# Designing a nanobody against bacterial NAD(+) diphosphatase

The target, bacterial NAD(+) diphosphatase: MHISHENQSNWIIIQNNEILLNSNNSLPSASNIAAIAPYFQRNFNLGAYEKVEYYCAEVDENITLDNSFYFLPLRKALSLMDKNQYGLGVKAYSVINWDKNHQFCGRCGALTLHQTIAFERICTPCDLSFFPRISPSIIVLIHREDHLLMARSPHFLPGIYGLIAGFVEAGESIEEAVYREVKEEVGIRIKNLSYFGSQPWPFPDSLMIAFMAEYESGEILIDNSEIEHADWYRYDNLPGRPSMSFSIASTLLDNFISHCELRYKNK

The starting nanobody, numbered sequentially rather than by an antibody scheme: DVQLQASGGGSVQAGGSLRLSCVASQNIDSFDIMGWYRQVPGSQRERVALIDSEGTAYAGSVEGRFTISRDNAKNSIYLQMNNLKPEDSAVYYCRALNYLGYWGQGTQVTVSS

Predicted starting complex, target first:
């Protein structure tokens, strides 16, 4: 199932981390808005994309709509969107949260003012601006020939493993964050760090910055406060993985597996 | 958004040949790996052939019969399928990988005995 990309389907309407869809799985259009607009808590013009103006709104939890509409959890909705809709969906969620979170200045408590041509709220007394928050996070696939490192935290579903990931901390570069997270969580040294790509990840406001790296040295020594288990897995015998096929983590894994098929399958 | 347009499927007698084409909407040099996958109803997609800048790889069931190739000037990859067998009948999909994974729409291959 995919989110339909119909003419005039240009509203991203959010309630409690869910997106409103027509029963035919399309985004609401201008003709739908008259019934929905009385419930708007906030709304914004997201700008034009491919000559179509896009809009977003947050609606009151008490909204009453007929059976021609339904709400889909945001994570599921985003997984069904193409690249362009995905970016607009993330932008909508980010802008809505930015507005909710910056009504008052965090320094002085004064009411902020929204600038109409940008996603900027201003505290005039403090001369401070507040923009949508973007939190950089790294994720790294660490390989050793035809094996990769996979790890799980205690809160993962049983049997589910992922890649080493973590937030960039104040004062460090993204490369420094990779080396720090790997050392802290699994105790090994890595080399030949290579940028893979990035993906906005609005759960809640991350920018995932993905890398590949090569094992250099050391024994796995887990940080039991964060990691329950970690080990080396061969590309053709991996443990269970999250079913989020649209994530950059999934693409990292697919890339590594395919690379190993090209280089190691006949060994 | 990247579009992958697969074509060249059809019906053929066992022992016959088909050539599949996949045209990308952007320069295929931007992808790390491209390939062909296939799926029969009720099964998972299986990897058939892969290609990157350095080489190719094939599933054991098709090795020696199928050849993947690329033409960067035409933004295309191809799958030459020779000595086709009934068990090769499937929907064939092309895929392109960089930090995003893209699938083409499938093309049906039917091999009758």
């Amino acid at each position: 199932m995919h989110i339909s990309h119909e003419n005039q389907s240009n509203w991203i309407i959010i309630q409690n981390n869910e997106i409103l869809l027509n029963s035919n799985n399309s985004l609401p259009s201008a003709s739908n808005i008259a019934a929905i607009a009385p419930y708007f808590q906030r709304n914004f013009n997201l700008g034009a994309y491919e000559k179509v103006e896009y809009y977003c709104a947050e609606v009151d939890e008490n909204i009453t709509l007929d059976n021609s509409f339904y709400f889909l959890p945001l994570r599921k909705a985003l997984s069904l969107m193409d690249k362009n809709q995905y970016g607009l969906g993330v932008k909508a969620y980010s802008v809505i949260n930015w507005d909710k979170n910056h009504q008052f200045c965090g320094r002085c408590g004064a009411l902020t003012l929204h600038q109409t041509i940008a996603f900027e709220r201003i505290c005039t007394p403090c001369d401070l601006s507040f923009f949508p928050r973007i939190s950089p996070s790294i994720i790294v696939l660490i390989h050793r020939e035809d094996h990769l490192l996979m790890a799980r935290s205690p809160h993962f579903l049983p049997g589910i493993y992922g890649l080493i990931a973590g937030f960039v901390e104040a004062g460090e570069s993204i490369e420094e964050a990779v080396y720090r997270e790997v050392k802290e969580e699994v105790g090994i040294r890595i080399k030949n760090l290579s940028y893979f790509g990035s993906q906005p990840w609005p759960f809640p406001d991350s920018l995932m910055i993905a890398f590949m790296a090569e094992y250099e040295s050391g024994e796995i020594l887990i940080d039991n406060s964060e990691i329950e288990h970690a080990d080396w897995y061969r590309y053709d015998n991996l443990p269970g993985r999250p079913s989020m096929s649209f994530s950059i983590a999934s693409t990292l894994l697919d890339n590594f597996i395919s690379h190993c098929e090209l280089r190691y399958k006949n060994k | 958004d990247v579009q992958l347009q697969a074509s060249g499927g059809g019906s053929v007698q066992a022992g016959g040949s088909l050539r599949l084409s996949c045209v990308a909407s952007q320069n295929i040099d931007s992808f790390d790996i491209m390939g062909w996958y296939r799926q029969v109803p009720g099964s998972q997609r299986e990897r058939v052939a892969l290609i990157d800048s350095e080489g190719t790889a094939y599933a054991g069931s098709v090795e020696g019969r199928f050849t993947i190739s690329r033409d960067n000037a035409k933004n295309s990859i191809y799958l030459q399928m020779n000595n086709l067998k009934p068990e090769d009948s499937a929907v064939y999909y092309c895929r392109a990988l960089n930090y995003l994974g893209y699938w083409g729409q499938g093309t049906q291959v039917t091999v009758s005995s």

All structures and binding effects described here are computed predictions, not measurements.

## CDR3 at the target's strand

Trial 1. What does A59→D + Y99→H do to the binder? A59 in CDR2 grazes target K265, while Y99 in CDR3 rests on target strand residues F196 and G197.

Result: The calculation is essentially indifferent, so the starting design remains the current lead. D59 and H99 keep the same contacts, suggesting that the strand accepts more than one kind of ring.

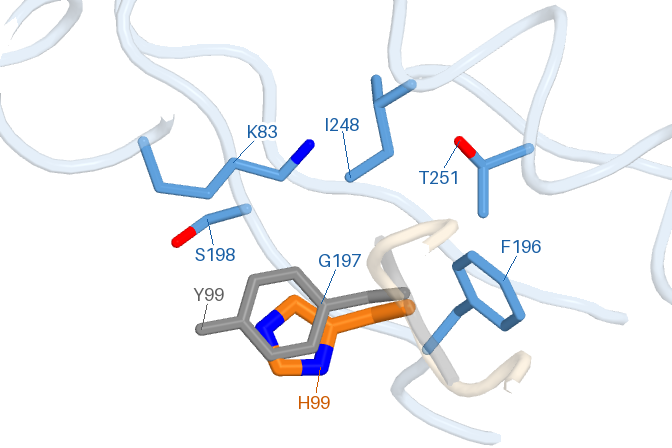
Y99→H near target F196 and G197, with the old side chain gray, the new one orange and target residues blue. Throughout, dashed lines are the polar contacts of just the one model drawn; the discussion ignores those that don't recur across predictions.

## CDR2 and its neighbors along the target's last helix

Trial 2. How does L50→M + G55→D fare? In CDR2, L50 lies against target S258, E261 and L262, and G55 just brushes L262.

Result: The pair is strongly disfavored by the calculation, which finds no reliable binding pose. Methionine may fit the helix less snugly, or the loop may need glycine's flexibility.

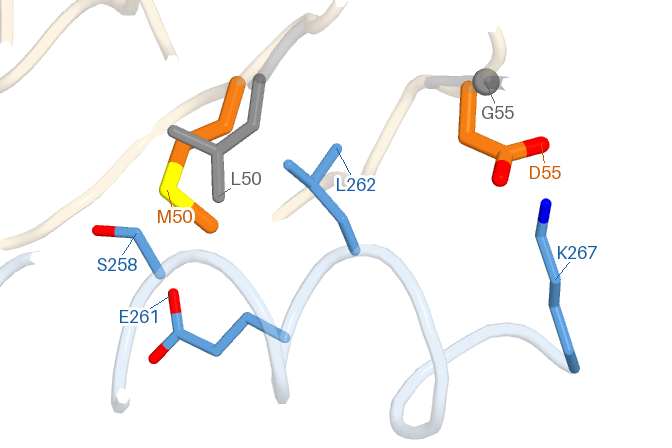
L50→M + G55→D beside target S258, E261 and L262.

Trial 3. What about L50→F + G55→P, which puts rings at those same two positions facing target L262?

Result: This variant underperforms badly in silico, and its placement is uncertain. Phenylalanine could crowd the helix, and proline could forbid a backbone shape that glycine allows.

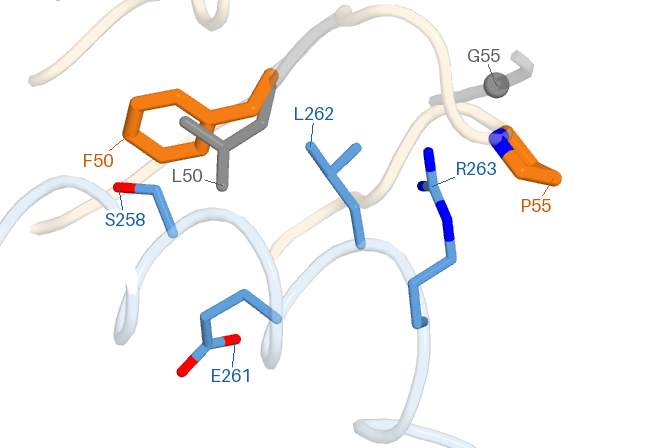
L50→F + G55→P, overlaid on the earlier pose near target S258, E261 and L262.

Trial 4. What happens with I33→Y + D52→Y? I33 in CDR1 contacts target S258, H259 and L262. D52 in CDR2 touches target L262 and forms a salt bridge with R263.

Result: The calculation heavily disfavors the swaps and cannot place the binder with confidence. Tyrosine cannot replace the charge pairing, and two large rings may not fit here.

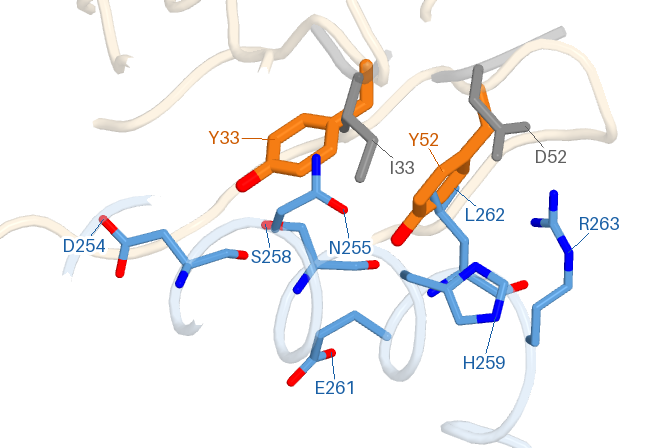
I33→Y + D52→Y, overlaid on the earlier pose near target S258, H259, L262 and R263.

Trial 5. Where does Y58→W + R95→G take the design? The backbone of Y58 in CDR2 hydrogen-bonds to target K265, and R95 in CDR3 makes a salt bridge with target D254.

Result: It underperforms by a wide margin in silico, with no dependable pose. Losing the salt bridge is a plausible cause, though tryptophan's bulk may contribute.

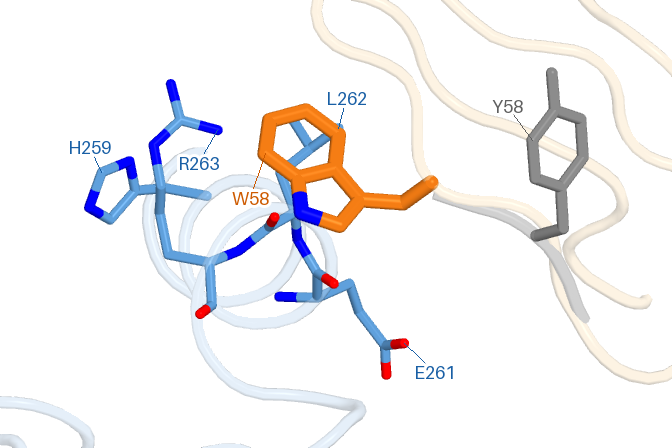
Y58→W, overlaid on the earlier pose near target E261, L262 and R263.

## The loops around target K83 and N255

Trial 6. What is the effect of L100→R + G101→D in CDR3? L100 leans on target K83, and G101 makes only slight contact with target T251.

Result: The pair is favored by the calculation and becomes the current lead. R100 still lies against target K83, the D101 backbone hydrogen-bonds to that lysine, and binder Y102 now meets it too. This closer engagement seems to outweigh placing D101 near the like-charged target D254 and losing the packing of binder L50 against target E261.

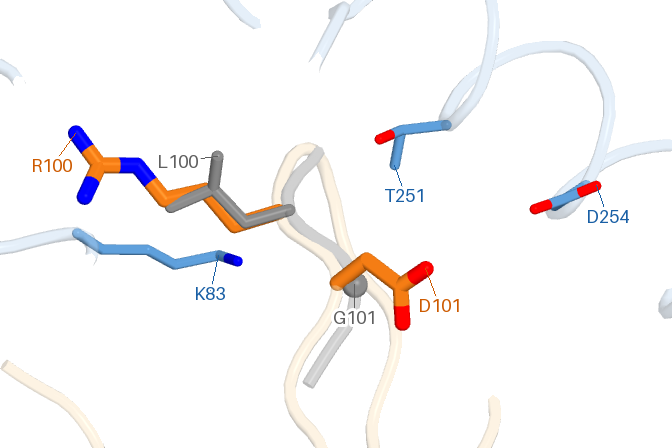
L100→R + G101→D beside target K83, T251 and D254.

Trial 7. How does Y99→F + Y102→T compare? In the current lead, Y99 covers target F196 and G197, and Y102 sits against target K83.

Result: The variant underperforms in silico. F99 keeps the strand contacts, but T102 has no stable partner. Binder D101 loses its hydrogen bond to target K83, and binder R100 brings its positive charge near that lysine. The disruption there may explain the decline, although the missing hydroxyl at position 99 could also matter.

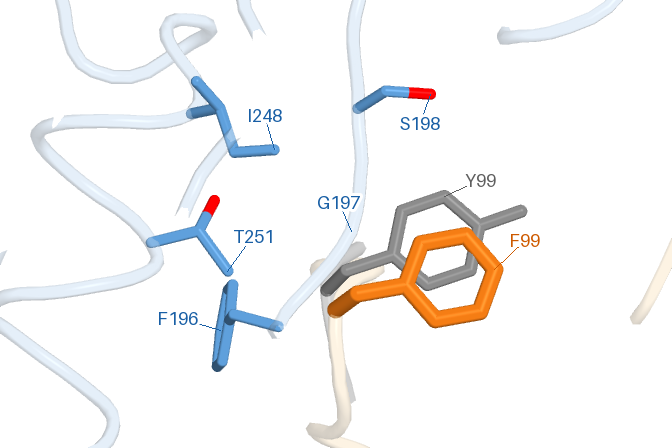
Y99→F beside target F196 and G197.

Trial 8. What follows from D32→E + Y102→F? D32 in CDR1 hydrogen-bonds to target N255, while Y102 contacts target K83.

Result: Though chemically modest, the pair is strongly disfavored by the calculation. E32 only skims target N255, F102 leaves target K83, and the backbone bond from binder D101 disappears. Binder D1 and L97 gain packing against target K83 and N255 respectively, apparently a poor exchange for the hydrogen bonds.

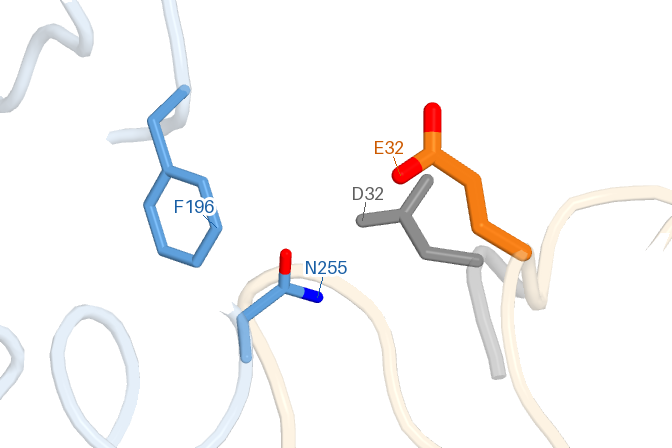
D32→E beside target N255 and F196.

Trial 9. What does L97→K + Y99→Q do in CDR3? L97 lightly touches target T251, D254, N255 and S258, and Y99 lies on target F196 and G197.

Result: The design underperforms severely in silico and adopts a different pose. K97 contacts target L80 and hydrogen-bonds to the backbone of target S79 and M81, while Q99 bonds to target S245. These flexible polar chains probably suit the original site less well than a leucine and a ring.

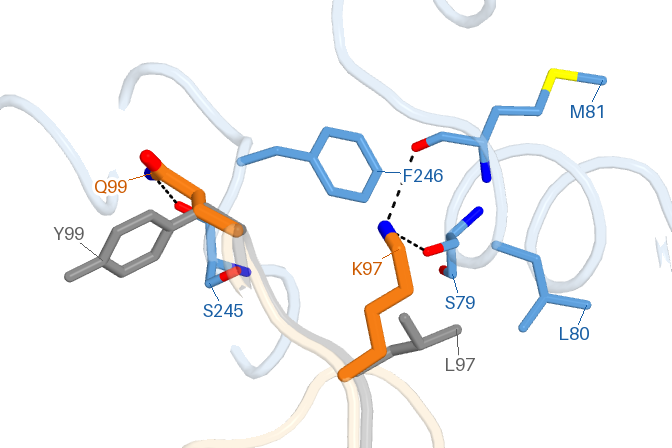
L97→K + Y99→Q near target S79, L80, M81 and S245, with the earlier binder overlaid on the variant's pose.

## The contacts at target L262 and K83

Trial 10. How does CDR2 respond to L50→S + I51→Y? L50 presses against target S258 and L262, while I51 scarcely reaches L262.

Result: The calculation sharply disfavors the pair and yields no trustworthy pose. Serine would give up hydrophobic contact with target L262. Together with the methionine and phenylalanine variants, this suggests that leucine's shape matters at position 50, although each carries a second swap.

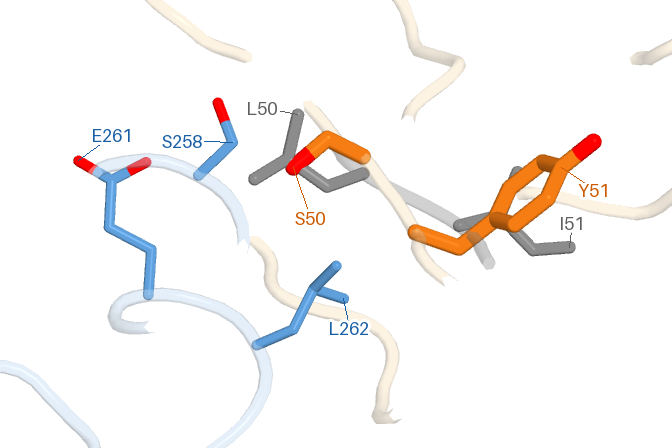
L50→S + I51→Y, overlaid on the earlier pose near target S258, E261 and L262.

Trial 11. What about I51→R + D101→S? I51 brushes target L262, and D101 bonds through its backbone to target K83 while sitting near the acidic target D254.

Result: This combination is disfavored by the calculation. R51 remains peripheral, and S101 only grazes target T251. Binder R95 and L97 gain packing against target D254, but binder Y102 loses its hold on target K83. Relieving the charge repulsion seems worth less than the lost K83 contacts.

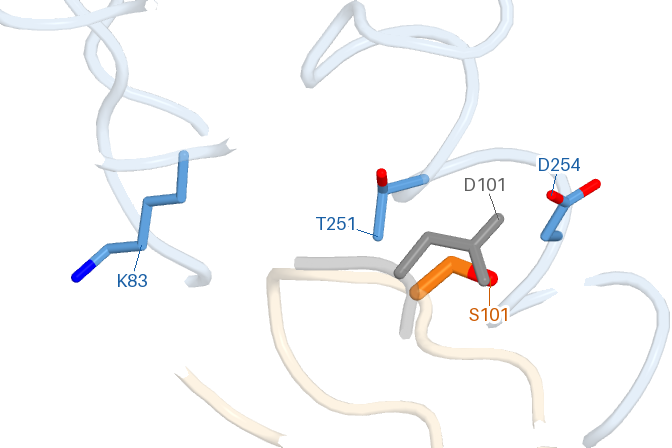
D101→S beside target K83, T251 and D254.

Trial 12. What happens when R100→T + Y102→K replaces both CDR3 side chains that rest on target K83?

Result: The variant greatly underperforms the current lead in silico. T100 and K102 hardly reach target K83, and the hydrogen bonds from binder D101 to K83 and from binder D32 to target N255 both vanish. Threonine may be too short, and lysine may be repelled by K83.

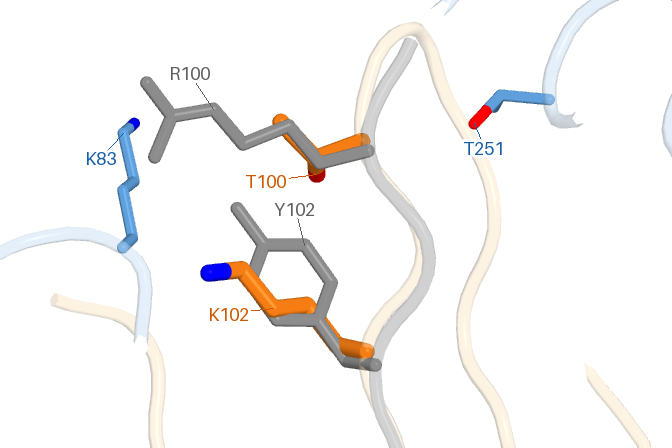
R100→T + Y102→K beside target K83 and T251.

## Target F196 and the neighboring helix

Trial 13. How does S30→T + Y99→W fare? S30 in CDR1 has no lasting contact with the target, while Y99 rests on target F196 and G197.

Result: The pair outperforms in silico and becomes the current lead. T30 also stays clear of the target, and W99 keeps the same partners, so the contacts alone do not explain the gain. The broader indole ring may cover the strand more fully, but an effect of T30 cannot be excluded.

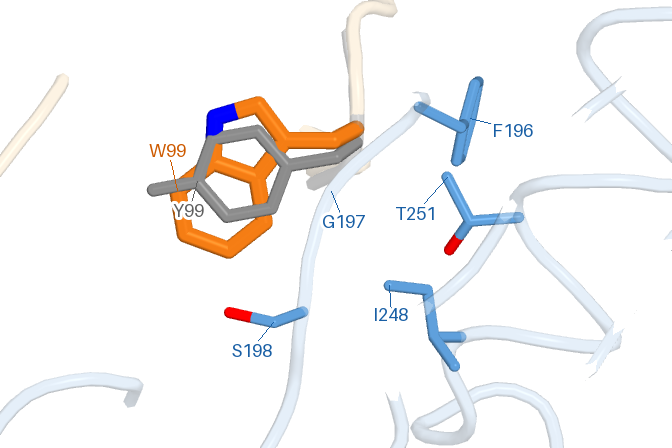
Y99→W beside target F196 and G197.

Trial 14. What comes of D52→Q + W99→L? D52 touches target L262 and pairs with R263, and W99 covers target F196 and G197.

Result: The swaps are heavily disfavored by the calculation, leaving the binder's position unresolved. One removes a charge and the other a flat aromatic face, and either loss could be responsible.

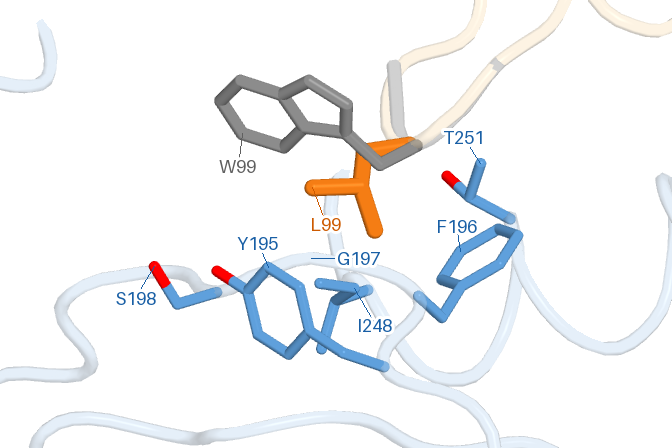
W99→L, overlaid on the earlier pose near target F196 and G197.

Trial 15. What is the effect of D32→N + R100→L? D32 hydrogen-bonds to target N255, and R100 lies along target K83.

Result: The variant roughly ties in silico, and the current lead stays. N32 keeps the hydrogen bond, and the backbone of binder N98 adds another to target N255. L100 still meets target K83, suggesting that packing matters more than charge at position 100.

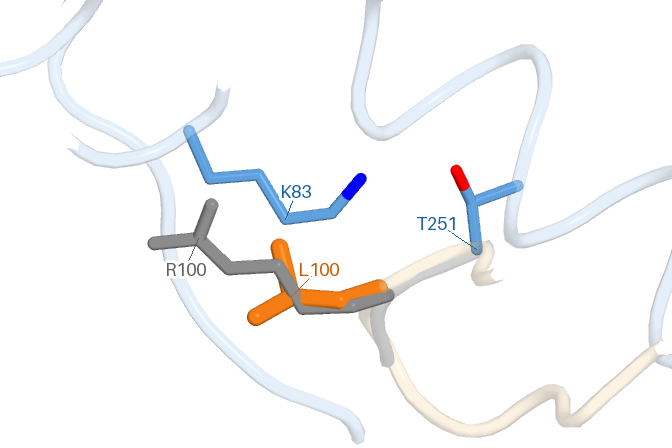
R100→L beside target K83 and T251.

Trial 16. How does D32→N + I33→V compare? In CDR1, D32 bonds to target N255, and I33 contacts target S258, H259 and L262.

Result: The calculation favors this pair, making it the current lead. Binder N32 and the N98 backbone again bond to target N255, while V33 keeps target S258 and L262 but gives up H259. Since D32→N also appears in a tie, the smaller valine may help the fit, but neither swap is tested alone.

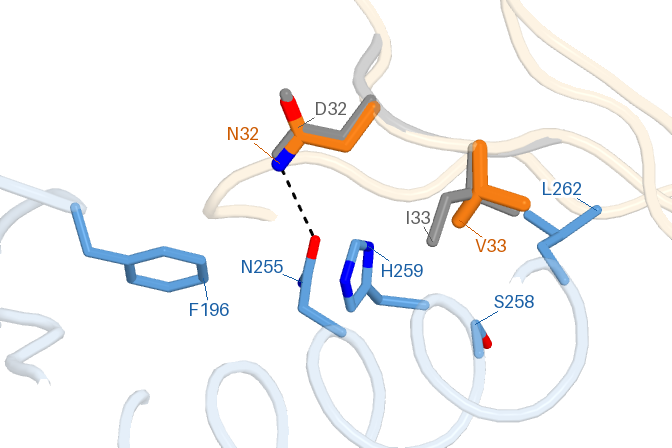
D32→N + I33→V beside target N255, S258, H259 and L262.

## The whole interface

The best design carries S30→T + D32→N + I33→V + Y99→W + L100→R + G101→D. It far outperforms the start in silico, and its interface is predicted with confidence.

Its sequence: DVQLQASGGGSVQAGGSLRLSCVASQNIDTFNVMGWYRQVPGSQRERVALIDSEGTAYAGSVEGRFTISRDNAKNSIYLQMNNLKPEDSAVYYCRALNWRDYWGQGTQVTVSS

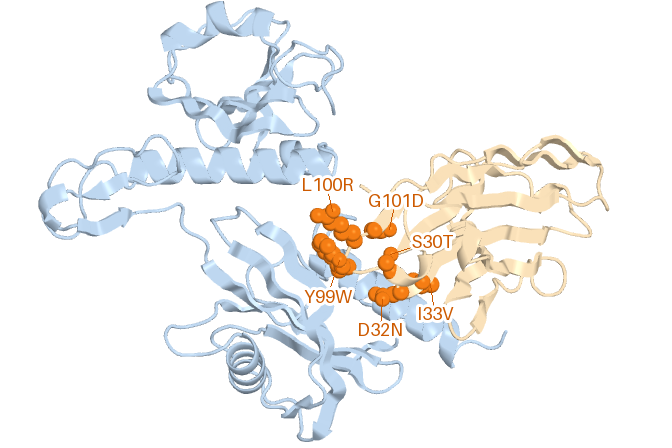
The final complex, with the target pale blue, the binder pale orange and side chains that differ from the start as orange spheres.

Along the target's last helix, the predictions favor aliphatic side chains flanked by complementary charges. Binder V33, L50 and A57 gather around target L262, while binder R47 pairs with target E261, binder D52 and E54 with target R263, and binder R95 with target D254. A short hydrogen-bonding residue at binder position 32, asparagine or aspartate, suits target N255.

In CDR3, the predictions favor an aromatic ring at position 99 over target F196 and G197, with tryptophan in the best design. Around target K83, they favor arginine or leucine at binder position 100, the D101 backbone hydrogen bond and tyrosine at 102.

Although every trial pairs two swaps, the calculations argue against replacing binder L50 or G55, removing the charges at 52 or 95, enlarging 32 or 33, giving up the ring at 99, or loosening the contacts with target K83.